Interviewer: The target is an HMA domain-containing protein from Halobacteria.

Target sequence: MSTSNRDETDTTVTVMVIPRECLQARMERKTISVTGMSCNGCEQNVETALRNLDDVNRIEADHEADTVDVVLEDGVSDDDVNAAIEQAGYDVVA

Starting binder: SPPLLYSVETYRLAFEAVRRARREGLSVEEAIERLRRTGNGAARLAIRMLRERARAGLSDREAIQQVFNMMFQNYLAAKRAARRARRQ

Co-folded model of the target and the binder:
């Protein structure tokens, strides 16, 4: 009867055209020293502020170590990350 | 909402002026003077935000912190818009 069916291949993978390996190859891990985080609530505030940035992943704030660990994609500057921590009300140690 | 005509660099200059005022512990009046020297539309927006918060009774530190937060968000929104335009 009907033999005209669409190929399904290109429609199925439109979101995943860019290989994750290429994106992850331009990601860098950083540890940032931060003062003023005294509790788990402070960690949440910093993590929320950093999640609001594009291109920042795997955010772990640790108030006992005074650190924030992040994975940065290409195109996000260290200064933007520092400004986001300052937006949360804390200070970045140079 | 930030105007569409302000570039990433225009917002960056304004929020950096407020950020410096925050780091230095300046008064609202000193922060406004720094923003006047920046002299762009985003800086004038930040001046209005500072005056509103001072009239609302916020301390200088709190007023500057809030305006820094809002101006940084405007800068990030401008960056997102610029990234979308480049994908065209």
């Amino acid at each position: 009867m009907s033999t005209s069916n669409r190929d399904e291949t290109d429609t199925t993978v439109t979101v995943m055209v860019i290989p994750r390996e290429c994106l992850q190859a331009r990601m860098e891990r950083k540890t940032i020293s931060v003062t003023g985080m005294s509790c788990n609530g402070c960690e949440q505030n910093v993590e929320t502020a950093l999640r609001n940035l594009d291109d920042v992943n795997r955010i772990e704030a640790d108030h006992e170590a005074d650190t924030v660990d992040v994975v940065l994609e290409d195109g996000v500057s260290d200064d933007d990350v520092n400004a986001a921590i300052e937006q949360a009300g804390y200070d970045v140690v140079a | 909402s930030p105007p569409l005509l302000y570039s990433v660099e225009t917002y960056r200059l304004a929020f950096e002026a407020v950020r410096r005022a925050r780091r230095e512990g300046l008064s609202v009046e000193e922060a406004i003077e720094r923003l006047r020297r920046t002299g762009n539309g985003a800086a004038r927006l930040a001046i209005r935000m500072l005056r509103e918060r001072a009239r609302a009774g916020l301390s200088d530190r709190e007023a500057i912190q809030q305006v820094f937060n809002m101006m940084f968000q405007n800068y990030l929104a401008a960056k997102r818009a610029a990234r979308r335009a480049r994908r065209q």

Designer: Every structure and outcome here is a computed prediction, with no laboratory measurement behind it.

Interviewer: How does the binder fare with R12I in helix 1, plus N69D and R80Y in helix 4?

Designer: It scores far below the starting design, which remains the incumbent. Arg12 has no steady contact, but Asn69 touches target Gln87, and Arg80 pairs with target Asp54 and hydrogen-bonds to the Asn52 backbone. The mutant has no reliable placement. Losing positive charge against an acidic surface may contribute, though no mutation is isolated.

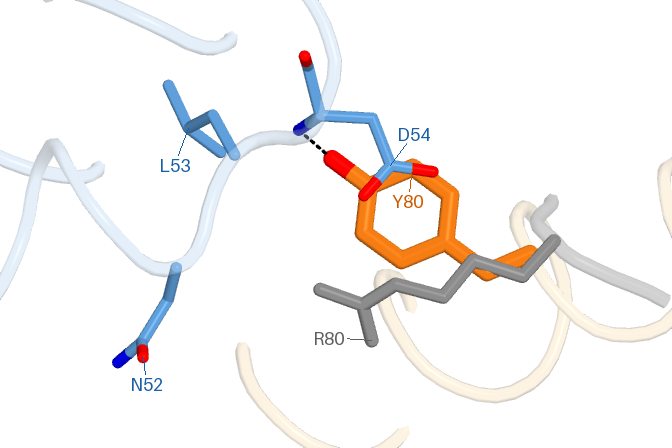
R80Y beside target Asn52, Leu53 and Asp54, with the old side chain gray, the new one orange and target residues blue. The close-ups each come from a single predicted structure, whose polar contacts are dashed; the text counts only contacts that most of the models share.

Interviewer: What about R12I with R23M and Y75F?

Designer: That is predicted to impair binding severely. Methionine cannot form Arg23's salt bridge to target Glu86, and phenylalanine lacks Tyr75's hydroxyl for hydrogen bonding to target Asp80. With the binder's position uncertain, either loss, or R12I, could be responsible.

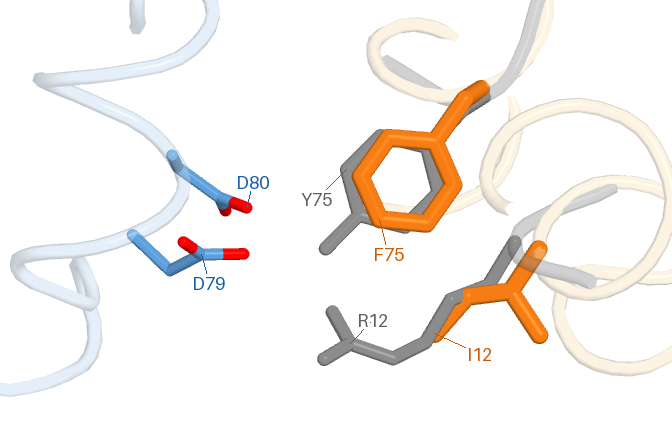
Y75F and R12I, overlaid on the earlier pose, with target Asp79 and Asp80.

Interviewer: And R19M alone, in helix 1?

Designer: It scores below the incumbent. Arg19 bridges target Asp79 and Glu86 while resting against Ala83. Methionine keeps only the Ala83 contact, so the charge appears to matter, despite new contacts elsewhere.

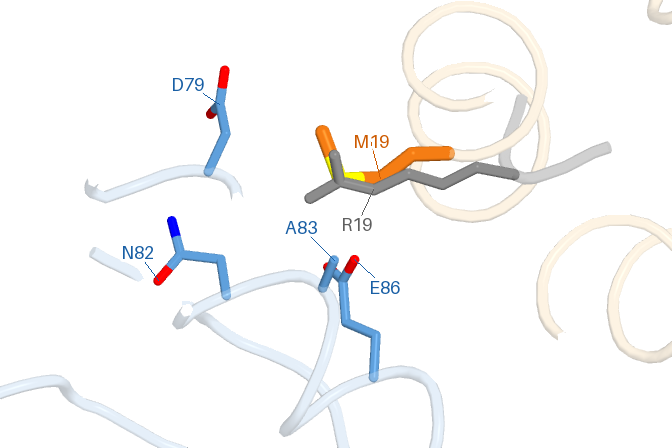
R19M with target Asp79, Asn82, Ala83 and Glu86.

Interviewer: What do Q65H and F72N do in helix 4?

Designer: They are predicted to destabilize the complex greatly. Gln65 hydrogen-bonds to the backbone of target Glu86, and Phe72 covers Ala83, Ala84 and Gln87. No dependable pose emerges. Small, polar asparagine would cover those alanines poorly, but His65 may share the blame.

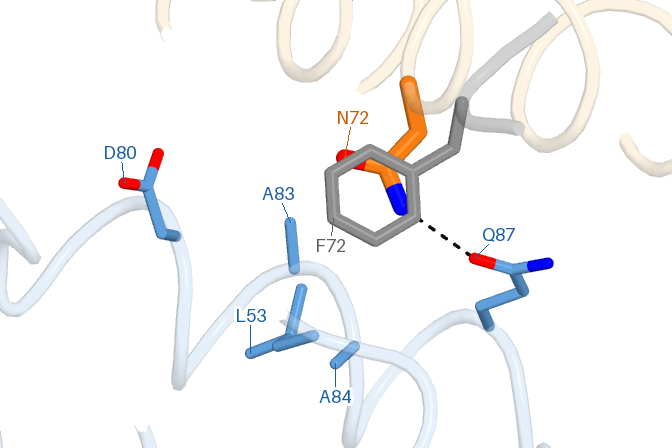
F72N with target Leu53, Asp80, Ala83, Ala84 and Gln87.

Interviewer: How about L76F, further along that helix?

Designer: It scores level with the incumbent and isn't kept. Phenylalanine preserves leucine's contact with target Leu53 and reaches Asp80. However, binder Tyr75 loses Asp80 and Gln73 loses Gln87, while Arg22 gains a backbone hydrogen bond to target Tyr90. These shifts may cancel.

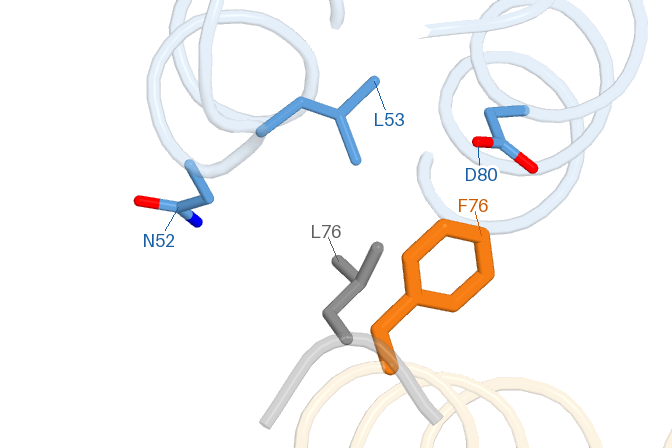
L76F with target Asn52, Leu53 and Asp80.

Interviewer: And L76E?

Designer: Predicted binding is badly impaired. The mutant cannot be placed with confidence, plausibly because a carboxylate replaces the hydrophobic partner of target Leu53, close to the like charge of Asp80.

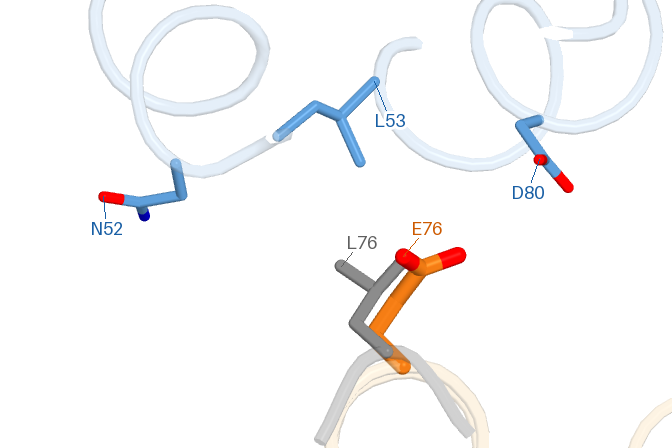
L76E with target Asn52, Leu53 and Asp80.

Interviewer: What happens with F68I and F72L?

Designer: The pair scores far below the incumbent. Phe68 lies against target Ala83, Glu86 and Gln87, beside the patch Phe72 covers. No convincing arrangement remains, which suggests that two smaller hydrophobic side chains cannot replace both rings.

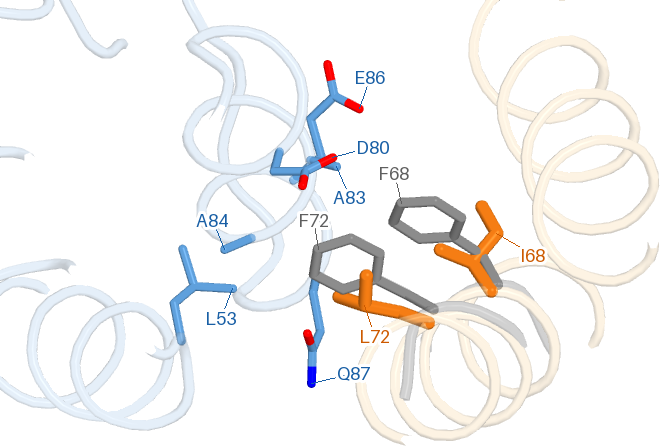
F72L and F68I, overlaid on the earlier pose, with target Leu53, Asp80, Ala83, Ala84, Glu86 and Gln87.

Interviewer: And R19Y with F68G?

Designer: The predicted destabilization is large. Tyrosine cannot make Arg19's salt bridges, while glycine removes the ring over target Ala83 and tends to weaken helices. The pose is unresolved, and their effects cannot be separated.

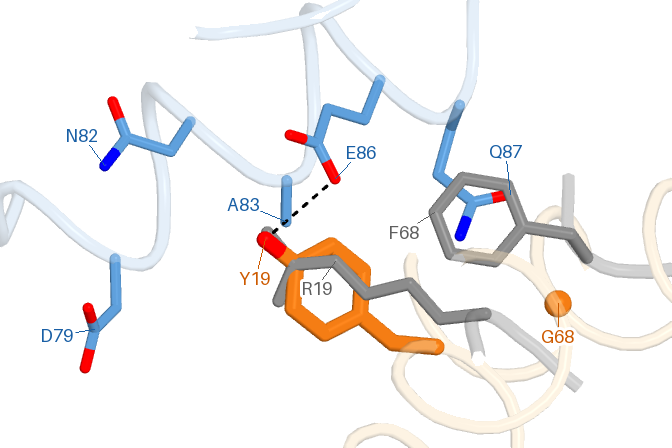
R19Y and F68G with target Asp79, Asn82, Ala83, Glu86 and Gln87.

Interviewer: What of Y6W in a loop, with L13R and E16D in helix 1?

Designer: Predicted binding is essentially unchanged, so the incumbent stays. Positions 6 and 13 make no lasting target contact before or after, and Asp16, like Glu16, sits near the similarly charged target Asp79. New backbone hydrogen bonds from binder Arg19 and Arg22 bring no evident gain.

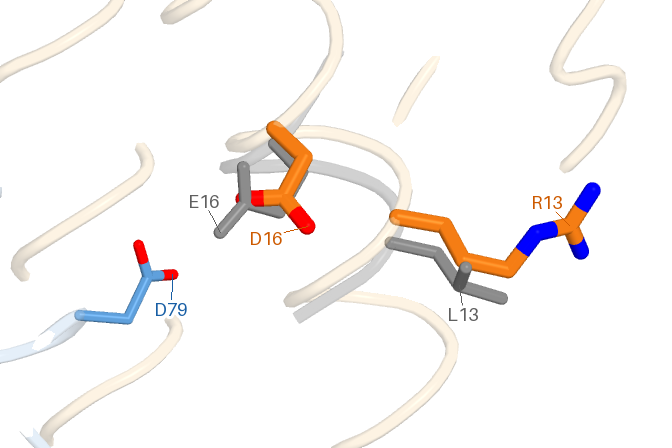
E16D and L13R with target Asp79.

Interviewer: Suppose E16D comes with Q65E?

Designer: That mutant scores below the incumbent. Asp16 no longer sits steadily by target Asp79, and Glu65 loses glutamine's hydrogen bond to the Glu86 backbone. Since E16D was tolerated in the previous mutant, Q65E is the likelier cause: a carboxylate cannot donate that bond.

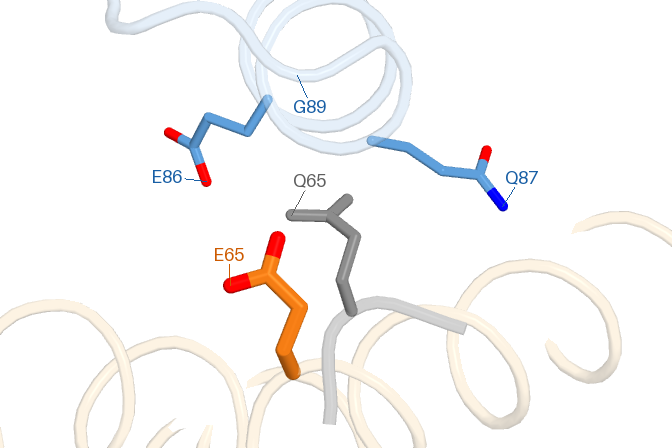
Q65E with target Glu86, Gln87 and Gly89.

Interviewer: How do R22K, R80Q and R83K fare?

Designer: They are predicted to impair binding. Position 22 switches its salt bridge from target Asp91 to Glu86. Gln80 merely grazes Asp54, giving up arginine's salt bridge and its bond to Asn52. Lys83 holds Asp55, whereas Arg83 also held Asp54. The looser grip on Asp54 is one plausible explanation.

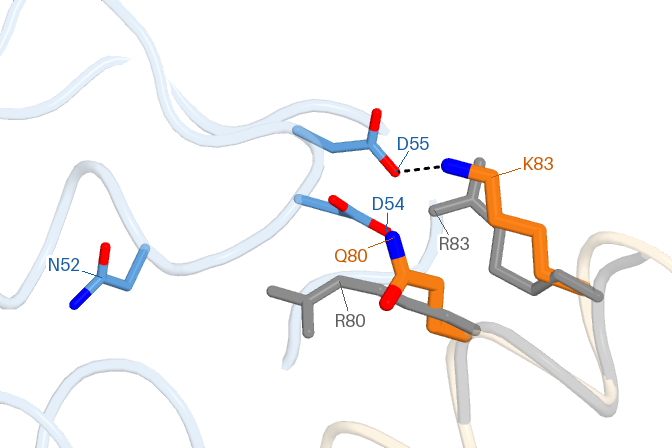
R83K and R80Q with target Asn52, Asp54 and Asp55.

Interviewer: What about A56S in helix 3, with F68M?

Designer: This mutant scores above the incumbent and replaces it. Neither residue at 56 engages the target. Met68 keeps target Glu86 and Gln87 but loses Ala83. Binder Gln65 and Asn69 gain hydrogen bonds to Gln87, while Gln73 loses its own. That rearrangement may help, but neither mutation can be credited alone.

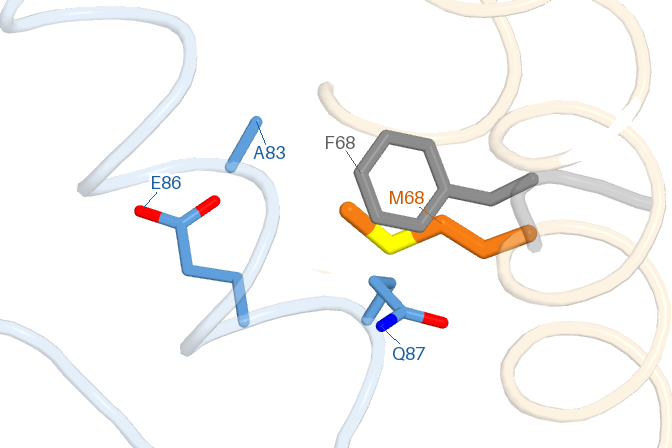
F68M with target Ala83, Glu86 and Gln87.

Interviewer: And Q73H on that background?

Designer: The two score about the same, so glutamine stays. In this incumbent Gln73 hydrogen-bonds to target Asn52, whereas histidine only brushes Asn52 and Gln87. That bond seems dispensable.

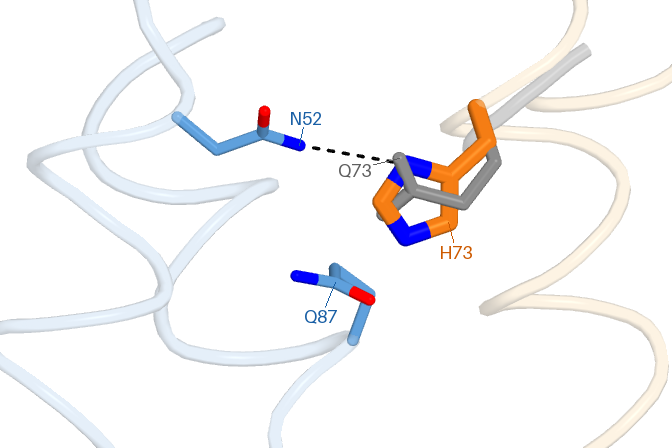
Q73H with target Asn52 and Gln87.

Interviewer: What does N69Q do?

Designer: It is predicted to stabilize the complex and is carried forward. Asn69 hydrogen-bonds to target Gln87. Glutamine, one methylene longer, bonds to that residue's backbone and also nestles against it, so the extra reach probably gives a closer fit.

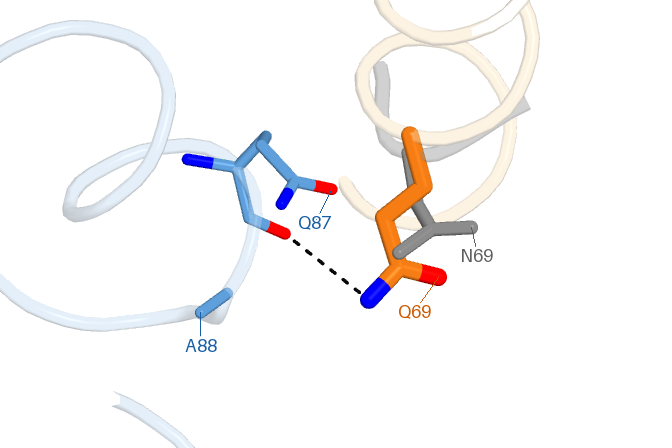
N69Q with target Gln87 and Ala88.

Interviewer: How about V18A, M68F and L76I?

Designer: Together they are predicted to improve binding, making a new incumbent. Position 18, in helix 1, stays out of contact. Phe68 recovers target Ala83, Ile76 keeps Leu53, and binder Arg22 now leans against Glu86. Better coverage may help, though the gain belongs to the whole set. Methionine may therefore not have driven the earlier improvement.

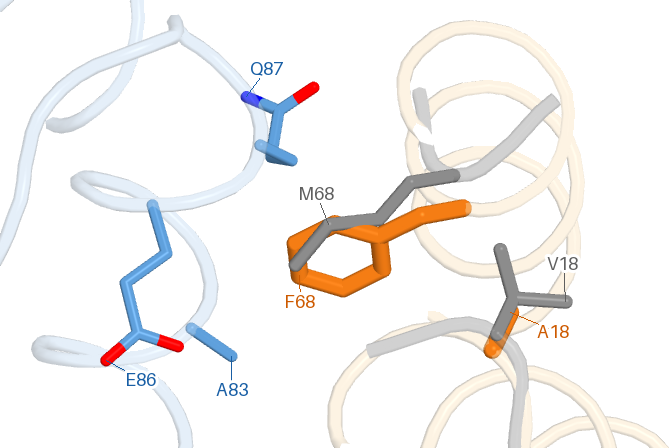
M68F and V18A with target Ala83, Glu86 and Gln87.

Interviewer: And F68I with R83Q?

Designer: It scores below the incumbent. Ile68 retains only target Gln87, and Gln83 scarcely reaches Asp54, forfeiting the salt bridges to Asp54 and Asp55. Binder Arg22, Gln69 and Phe72 also lose close contacts. Reduced coverage and lost charge could both contribute.

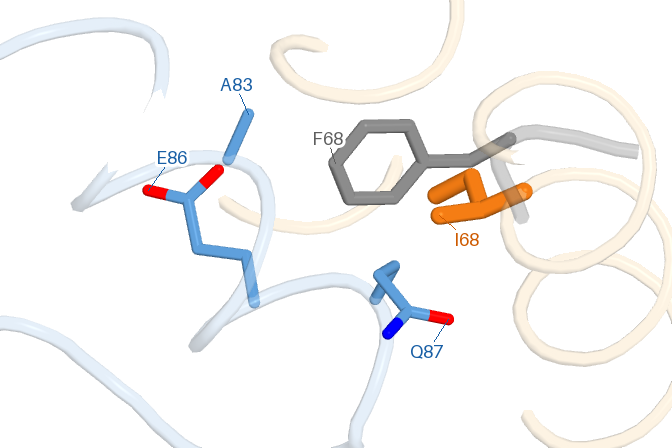
F68I with target Ala83, Glu86 and Gln87.

Interviewer: What happens with F68R?

Designer: It is predicted to destabilize the complex sharply. The ring's contacts with target Ala83, Glu86 and Gln87 give way to no trustworthy pose. Despite the nearby glutamate, this spot apparently needs nonpolar surface, which phenylalanine and methionine both provide.

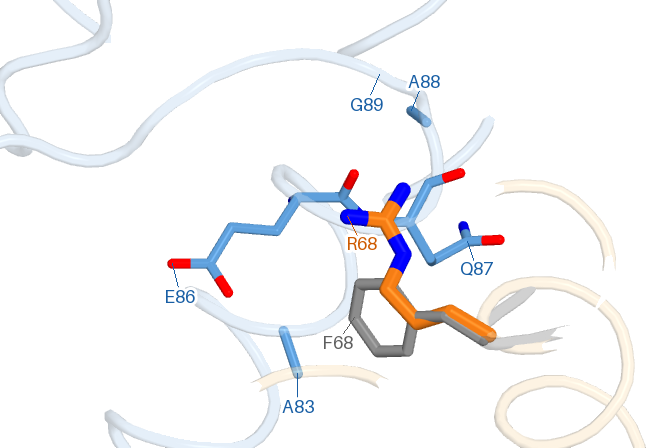
F68R, overlaid on the earlier pose, with target Ala83, Glu86, Gln87, Ala88 and Gly89.

Interviewer: Which design comes out best?

Designer: The one carrying V18A, A56S, N69Q and L76I, with Phe68 restored. It scores far above the start, and its predicted interface is confident.

Final binder: SPPLLYSVETYRLAFEAARRARREGLSVEEAIERLRRTGNGAARLAIRMLRERARSGLSDREAIQQVFQMMFQNYIAAKRAARRARRQ

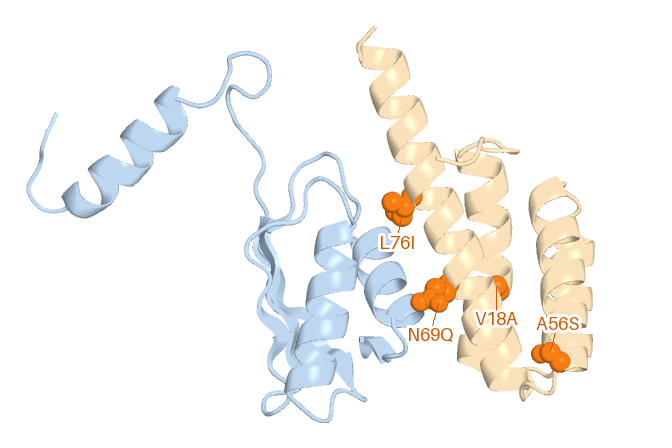
The final complex, with the target pale blue, the binder pale orange and side chains that differ from the start as orange spheres.

Interviewer: What does this target want from a binder?

Designer: The predictions favor a hydrophobic center flanked by positive charge. Binder Phe68 and Phe72 cover the target helix around Ala83 and Gln87, with Phe15 also against Ala83. Methionine is workable at 68. Position 76 needs a hydrophobic partner for target Leu53, such as isoleucine, leucine or phenylalanine. Glutamines at 65 and 69 suit the backbone and surface around target Glu86 and Gln87.

Around that center, binder Arg19, Arg22 and Arg23 meet target Asp79, Glu86 and Asp91, Tyr75 and Lys79 meet Asp80, and Arg80 and Arg83 hold Asp54 and Asp55. Among these, only Arg19's importance is shown in isolation.

The predictions argue against neutralizing those arginines, putting arginine at 68 or glutamate at 76, and, less certainly, shrinking the central rings or placing acids at 65 and 69.